Interviewer: How does a binder grip a surface where acidic side chains border a glycine-rich stretch of exposed backbone, next to a partly hydrophobic helix? That is the problem posed by our target, a HicB-like antitoxin domain protein.

The target sequence is: MLKSYPVIFHKEEEGYWVEFPEFGGGTQGEDLEEAMKNARQMLESVLASYLDEGLVLPISSDIQKISVEDGFATMIQADPSPYLKNNKAIRKNVTVPEWLIRLADRDRVNYSEVLTKALEKKLQL

The starting 84-residue minibinder is: SRPKRLVRELKYMVDNGAPLKDAIEFAEKAVNTIIEDVKPSEAKIKALEYQVKFLKEALSNGGNPKAIRIPLKHFVLFLEKILQ

Folding the sequences together gives this model.
Amino acid sequence: MLKSYPVIFHKEEEGYWVEFPEFGGGTQGEDLEEAMKNARQMLESVLASYLDEGLVLPISSDIQKISVEDGFATMIQADPSPYLKNNKAIRKNVTVPEWLIRLADRDRVNYSEVLTKALEKKLQL
Amino acid sequence: SRPKRLVRELKYMVDNGAPLKDAIEFAEKAVNTIIEDVKPSEAKIKALEYQVKFLKEALSNGGNPKAIRIPLKHFVLFLEKILQ
Repeated sequence: MLKSYPVIFHKEEEGYWVEFPEFGGGTQGEDLEEAMKNARQMLESVLASYLDEGLVLPISSDIQKISVEDGFATMIQADPSPYLKNNKAIRKNVTVPEWLIRLADRDRVNYSEVLTKALEKKLQL
Repeated sequence: SRPKRLVRELKYMVDNGAPLKDAIEFAEKAVNTIIEDVKPSEAKIKALEYQVKFLKEALSNGGNPKAIRIPLKHFVLFLEKILQ
């Protein structure tokens, strides 16, 4: 599951410092590449923490409305899934109408993949 | 070292659910000590100051304590990385 949030980069003489408008965390890097890597890692970790605590993810701000005096804003995309504490697949027994199951079996549908995507959509993830 | 000792104490406070006001005030003390003793780069100083400011504002605005503890926990990790 990929999520995108704006991140603000500020260049200083000796590197970049980074702020996250929705999350309040920050990071830095000695150059742009390090700052970008650290920002993505920070975003992944913070998103995973929100989901593990059952907190609603903040709505991503419109990057065009972010005013940056000294620096620039960019969108960073991250997937928190690998960092979730309860990310292992577990079995659930479900009942589905037989006519639909027959069509799904004919087309060799991956039930777990379809169900996972449907749950993510239903939960607005 | 003095900065490392303060960060270890802050980590203990945060891991054990210390009151947010106490933990954030201690984090500010740790940041001030890092700035004075370690004299990190300007980018690191700005990142430290921004995070302290954010945490203090979130607390004073009555933010959800669980949502405030997330950036606070990540701030401890950031402080540990600065002192590596």

Designer: The binder meets that surface mainly with its third and fourth helices. Every structure and effect on binding discussed here comes from a prediction model, and none from a laboratory measurement. All mutations are in the binder, and each mutant is built on, and compared with, the best design so far.

Interviewer: Does combining p.Ser41Phe, p.Ala47Leu and p.Phe78Asp cost us any binding?

Designer: Yes, predicted binding drops sharply. Originally, Ser41 touches target Glu14, Ala47 grazes target Trp17 and Thr27, and Phe78 lies against target Thr27 and Gln28. The mutant cannot be placed reliably. Crowding at position 47 or a charge replacing the ring at 78 could be responsible, but the effects cannot be separated.

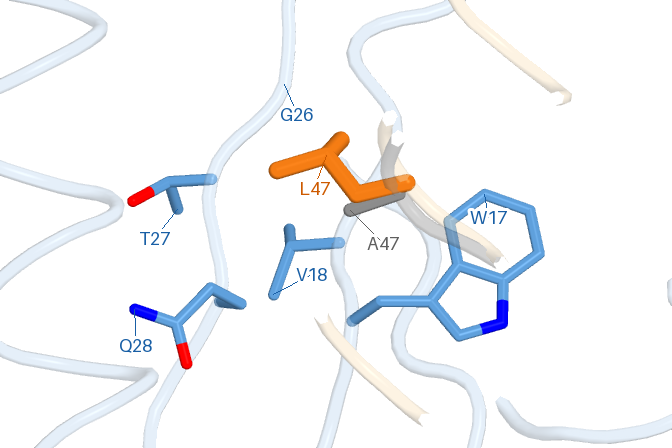
The p.Ala47Leu site beside target Trp17 and Thr27, with the old side chain gray, the new one orange and target residues blue. Only one of the repeated predictions is pictured each time, with dashes for its possible hydrogen bonds; the text follows the consensus of the predictions, so the two can differ.

Interviewer: After p.Lys44Gln and p.Lys46Met, does binding go down?

Designer: Yes, it is predicted to go down. Gln44 touches target Gln28 as the lysine does. Met46 stays against target Trp17 and Glu12, but cannot form the salt bridge that Lys46 makes with that glutamate. Removing positive charge beside an acidic patch is a plausible cause.

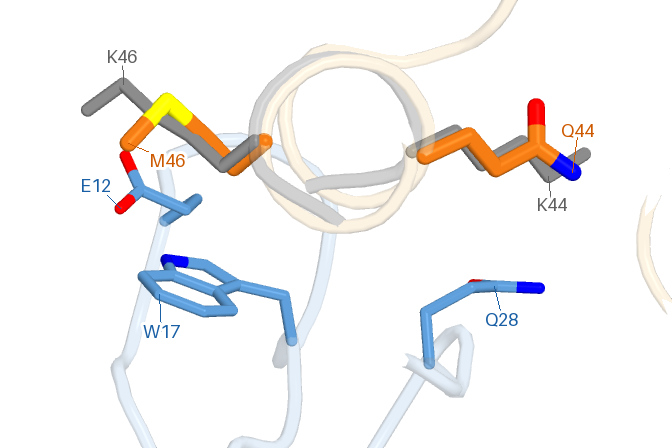
The p.Lys44Gln and p.Lys46Met sites with target Glu12, Trp17 and Gln28.

Interviewer: Suppose the design acquires p.Ala43Gly and p.Phe54Tyr. Which way would binding move?

Designer: Downward, the model suggests. Ala43 nestles against target Glu12, Gly15 and Tyr16, whereas glycine only brushes target Trp17. Tyr54 keeps the ring's contacts with target Phe23 and Gly24 and adds a hydrogen bond to the former's backbone. I suspect the glycine, which removes packing and tends to destabilize helices.

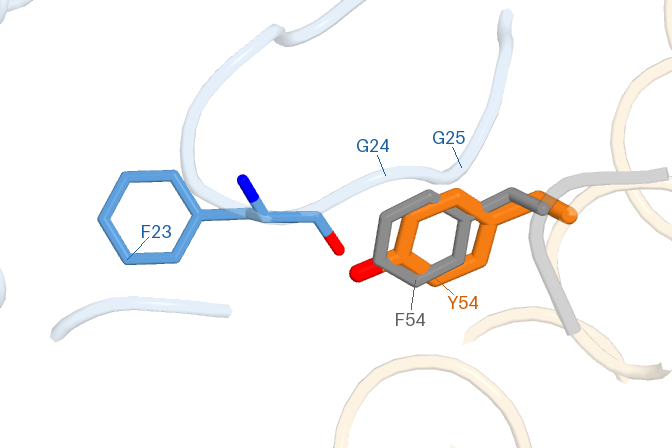
The p.Phe54Tyr site with target Phe23, Gly24 and Gly25.

Interviewer: How would you categorize p.Lys46Trp with p.Phe54Leu: affinity-enhancing, reducing or neutral?

Designer: Strongly affinity-reducing, by prediction. Tryptophan cannot replace the salt bridge from Lys46 to target Glu12, and leucine lacks the flat ring that Phe54 lays on target Phe23 and Gly24. No dependable complex emerges, so both explanations remain inferences.

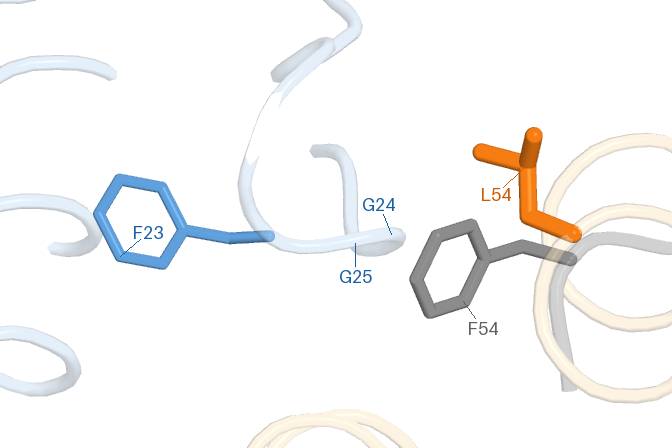
The p.Phe54Leu site with target Phe23, Gly24 and Gly25.

Interviewer: Tell me what p.Ser41Asp, p.Phe54Leu and p.Phe78Val do to the interaction.

Designer: They greatly loosen the modelled interaction, leaving the binder's placement uncertain. Two rings disappear, one from target Phe23 and Gly24, the other from target Thr27 and Gln28. Aspartate also puts a negative charge where Ser41 meets target Glu14, which may cause repulsion.

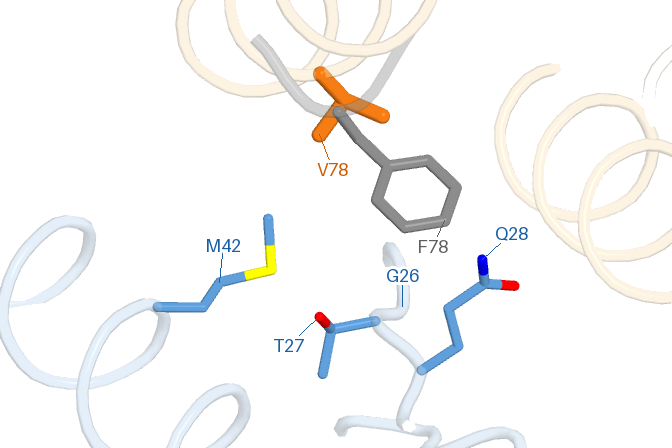
The p.Phe78Val site with target Gly26, Thr27, Gln28 and Met42.

Interviewer: Would p.Ser41Thr with p.Glu42Arg count as affinity maturation?

Designer: Yes, predicted affinity rises greatly, and this mutant replaces the start as the best design so far. Thr41 keeps the contact with target Glu14. Glu42 holds a negative charge close to target Glu12, whereas Arg42 rests there with a positive one. Relief of that repulsion probably matters, although the threonine may contribute. The gain comes despite binder His74 losing contact with target Met42.

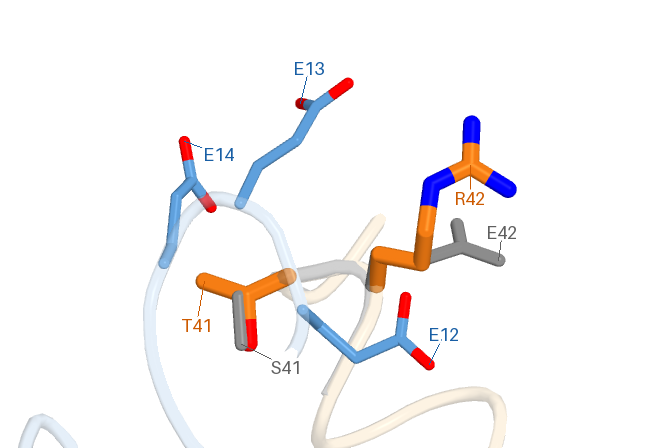
The p.Glu42Arg and p.Ser41Thr sites with target Glu12, Glu13 and Glu14.

Interviewer: Is there a binding cost to p.Phe54Tyr with p.Pro71Thr?

Designer: No, predicted binding improves, and both are carried forward. Tyr54 still covers target Phe23 and Gly24. Pro71 hardly reaches target Phe23, but Thr71 hydrogen-bonds to its backbone and touches target Gly24. Binder Gln51 also gains a hydrogen bond to the backbone of target Gly26, while binder Ala43 and Tyr50 shed some contacts. Pairing polar groups with exposed backbone may explain the gain, though neither mutation appears alone.

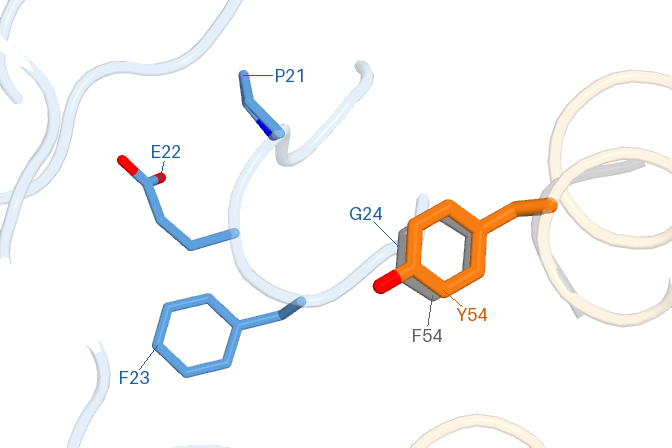
The p.Phe54Tyr site with target Pro21, Glu22, Phe23 and Gly24.

Interviewer: Does binding fall after p.Tyr50Glu, p.Asn64Met and p.Phe78Leu?

Designer: Yes, it falls steeply in the prediction, with no trustworthy bound arrangement. Binder Tyr50 normally spans target Trp17, Glu19 and Gly24, so glutamate would remove a broad ring and bring like charges together. That is my main suspect, since Asn64 only skims target Leu55, but losing the Phe78 ring from target Thr27 and Gln28 could add to it.

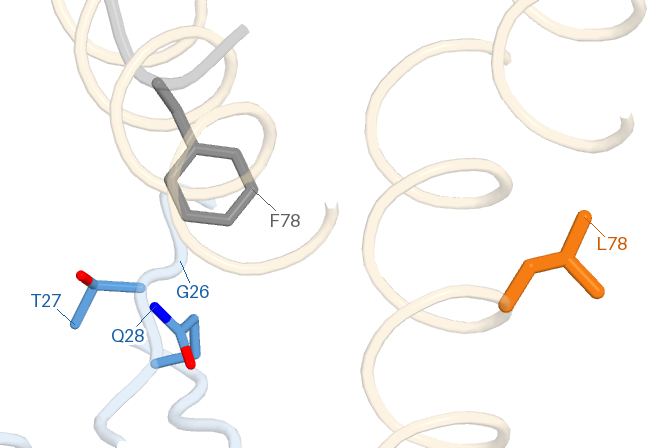
The p.Phe78Leu site, overlaid on the earlier design's pose, with target Gly26, Thr27 and Gln28.

Interviewer: If the best design so far takes on p.Lys44Gln and p.Phe78Leu, where does binding go?

Designer: Probably nowhere; the prediction stays about flat, and neither is kept. Gln44 still meets target Gln28, while Leu78 retains target Thr27 and lets go of Gln28. Both look tolerable here, which points toward their companion mutations as the trouble in the earlier mutants.

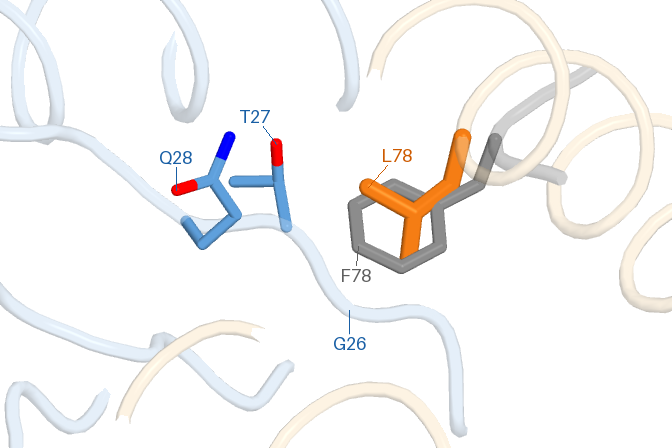
The p.Phe78Leu site with target Gly26, Thr27 and Gln28.

Interviewer: Is the combination of p.Lys4Arg, p.Val31Ala and p.Lys44Val affinity-enhancing, reducing or neutral?

Designer: Affinity-enhancing, as computed, and all three are kept. Binder positions 4 and 31 make no lasting contact with the target before or after, and Val44 leans on target Gln28 just as Lys44 does. The contacts do not explain this gain.

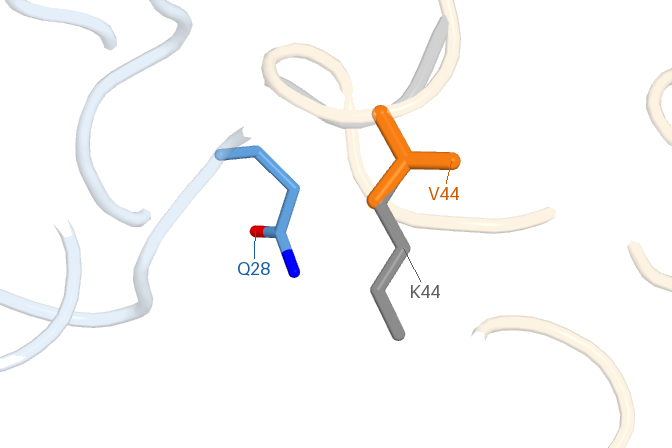
The p.Lys44Val site with target Gln28.

Interviewer: What do p.Ala43Tyr and p.Lys46His do to the interaction?

Designer: They are predicted to loosen it. Tyr43 keeps alanine's contacts with target Glu12 and Tyr16 and spreads onto others, including target Glu14, Trp17 and Gln28. His46 stays on target Trp17 and adds a hydrogen bond to target Glu12, but binder Arg42 loses its packing on that glutamate. The new side chains may displace a more valuable partner, so extra contacts need not help.

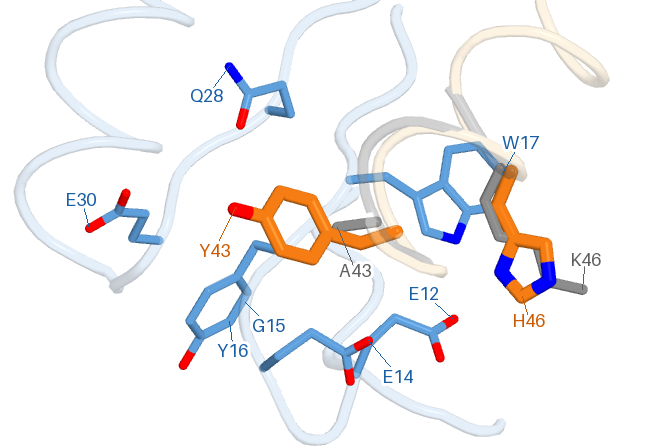
The p.Ala43Tyr and p.Lys46His sites with target Glu12, Glu14, Tyr16, Trp17 and Gln28.

Interviewer: Would p.Lys46Arg with p.Ala47Val mature affinity?

Designer: No, predicted affinity stays about level, so neither is adopted. Arg46 keeps target Trp17 and forms a salt bridge with target Glu12, while Val47 sits more fully than alanine on target Trp17, Gly26 and Thr27. However, binder Arg42 loses the salt bridge it makes to that glutamate in the best design so far. The arginines seem simply to trade roles.

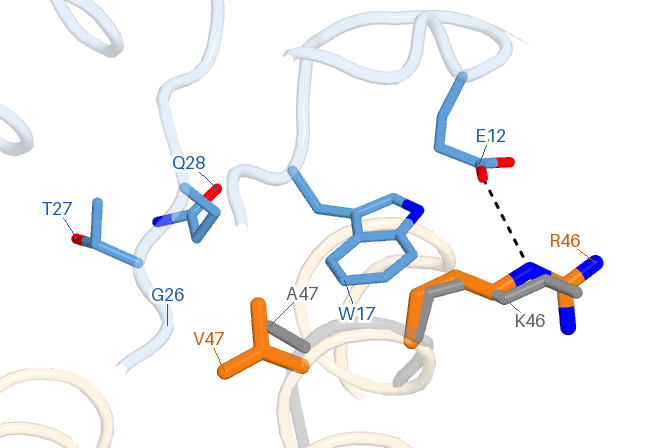
The p.Ala47Val and p.Lys46Arg sites with target Glu12, Trp17, Gly26 and Thr27.

Interviewer: Do p.Arg42Lys and p.Asn64Asp cost us anything?

Designer: No real cost; modelled binding holds, though the best design so far is unchanged. Lys42 remains against target Glu12 without arginine's salt bridge, and Asp64, like asparagine, scarcely reaches target Leu55. A positive charge at binder position 42 may matter more than the exact pairing.

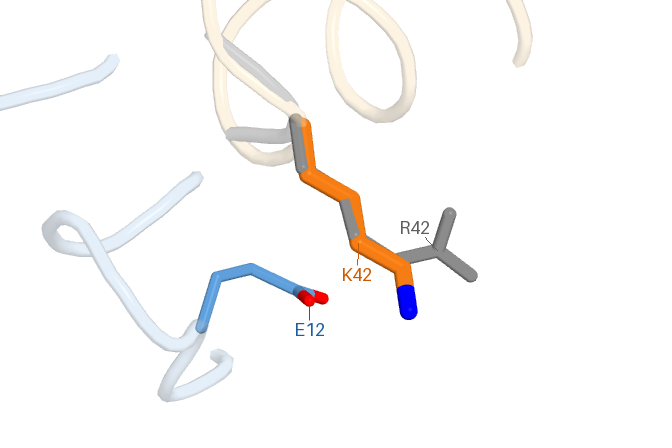
The p.Arg42Lys site with target Glu12.

Interviewer: With p.Ile70Tyr and p.Lys81Arg, does binding go down?

Designer: Yes, it is predicted to go far down. Ile70 fits against Ser49, Tyr50 and Glu53 on the target helix, and Tyr70 loses the contact with target Tyr50. Lys81 hydrogen-bonds to target Asn38, which Arg81 only grazes. Either loss could matter, and a new hydrogen bond from binder His74 to target Ser49 apparently cannot compensate.

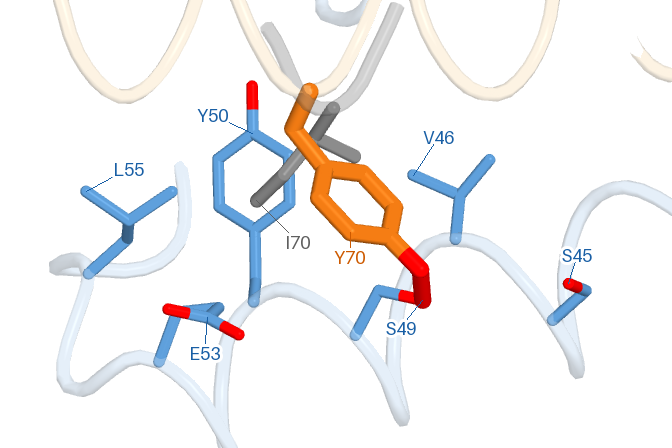
The p.Ile70Tyr site with target Ser49, Tyr50 and Glu53.

Interviewer: Imagine adding p.Ala47Leu, p.Ile70Tyr and p.Lys81Leu. Which direction would binding take?

Designer: Steeply downward, the model predicts, and it finds no convincing placement. Leu81 cannot make lysine's hydrogen bond to target Asn38, Tyr70 may fit the target helix poorly, and Leu47 may crowd target Trp17 and Thr27. Both Leu47 and Tyr70 recur from other poor mutants, but never appear alone.

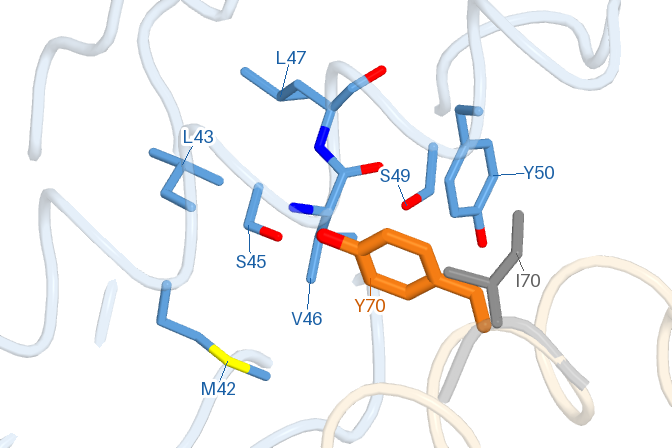
The p.Ile70Tyr site with target Ser45, Val46, Ser49 and Tyr50.

Interviewer: Categorize p.Gln51His with p.Ile70Ala: enhancing, reducing or neutral?

Designer: Strongly reducing, in predicted affinity. His51 preserves glutamine's contacts with target Gly25 and Gly26, including the backbone hydrogen bond. Ala70 keeps target Tyr50 but no longer reaches target Ser49 or Glu53, and binder Thr71 slips off target Gly24. Lost packing at position 70 is the likelier cause, though the histidine is not cleared.

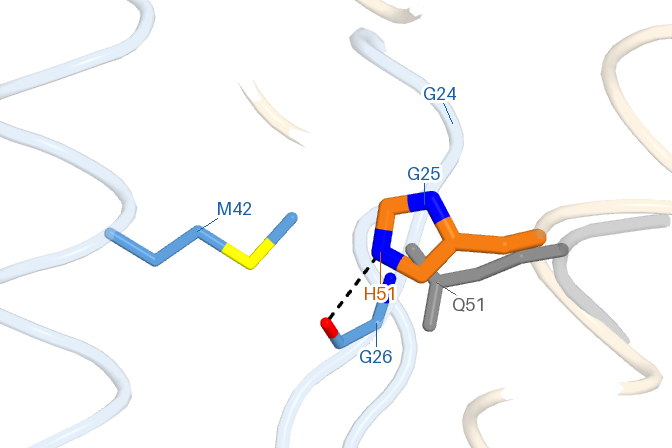
The p.Gln51His site with target Gly24, Gly25, Gly26 and Met42.

Interviewer: Which design comes out best overall?

Designer: The one carrying p.Lys4Arg, p.Val31Ala, p.Ser41Thr, p.Glu42Arg, p.Lys44Val, p.Phe54Tyr and p.Pro71Thr. It is predicted to bind far better than the start, with a confidently modelled interface.

Its sequence is: SRPRRLVRELKYMVDNGAPLKDAIEFAEKAANTIIEDVKPTRAVIKALEYQVKYLKEALSNGGNPKAIRITLKHFVLFLEKILQ

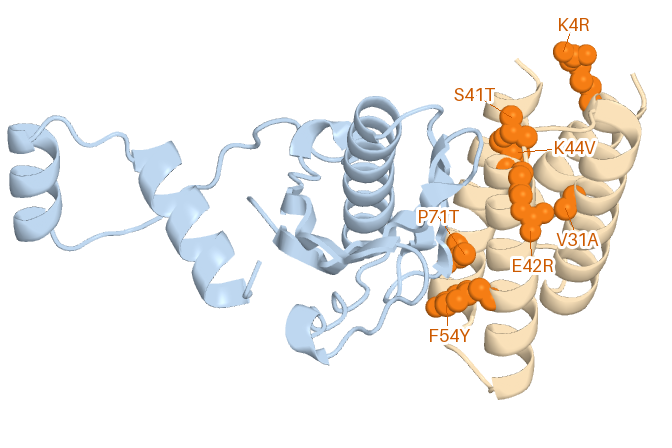
The whole final complex, with the target pale blue, the binder pale orange and side chains that differ from the start as orange spheres.

Interviewer: So what does this target want from a binder?

Designer: The mutations come in groups, so preferences at single positions are inferences. Near target Glu12, the predictions favor arginine or lysine at binder position 42, with a small alanine at 43 and lysine or arginine at 46. Across target Trp17 and the glycine-rich strand, they favor aromatic rings at binder positions 50 and 54, plus side chains that hydrogen-bond to exposed backbone, as Gln51 and Thr71 do. Binder position 78 accepts phenylalanine or leucine. Along the target helix, the favored design uses Ile70 and His74 for packing, and Lys81 to reach target Asn38.

The predictions argue against acidic residues facing the target's glutamates, glycine or tyrosine at binder position 43, and removing the rings at 50 or 54. They also discourage leucine at 47, where valine is tolerated, and replacing Ile70 with something much larger or smaller.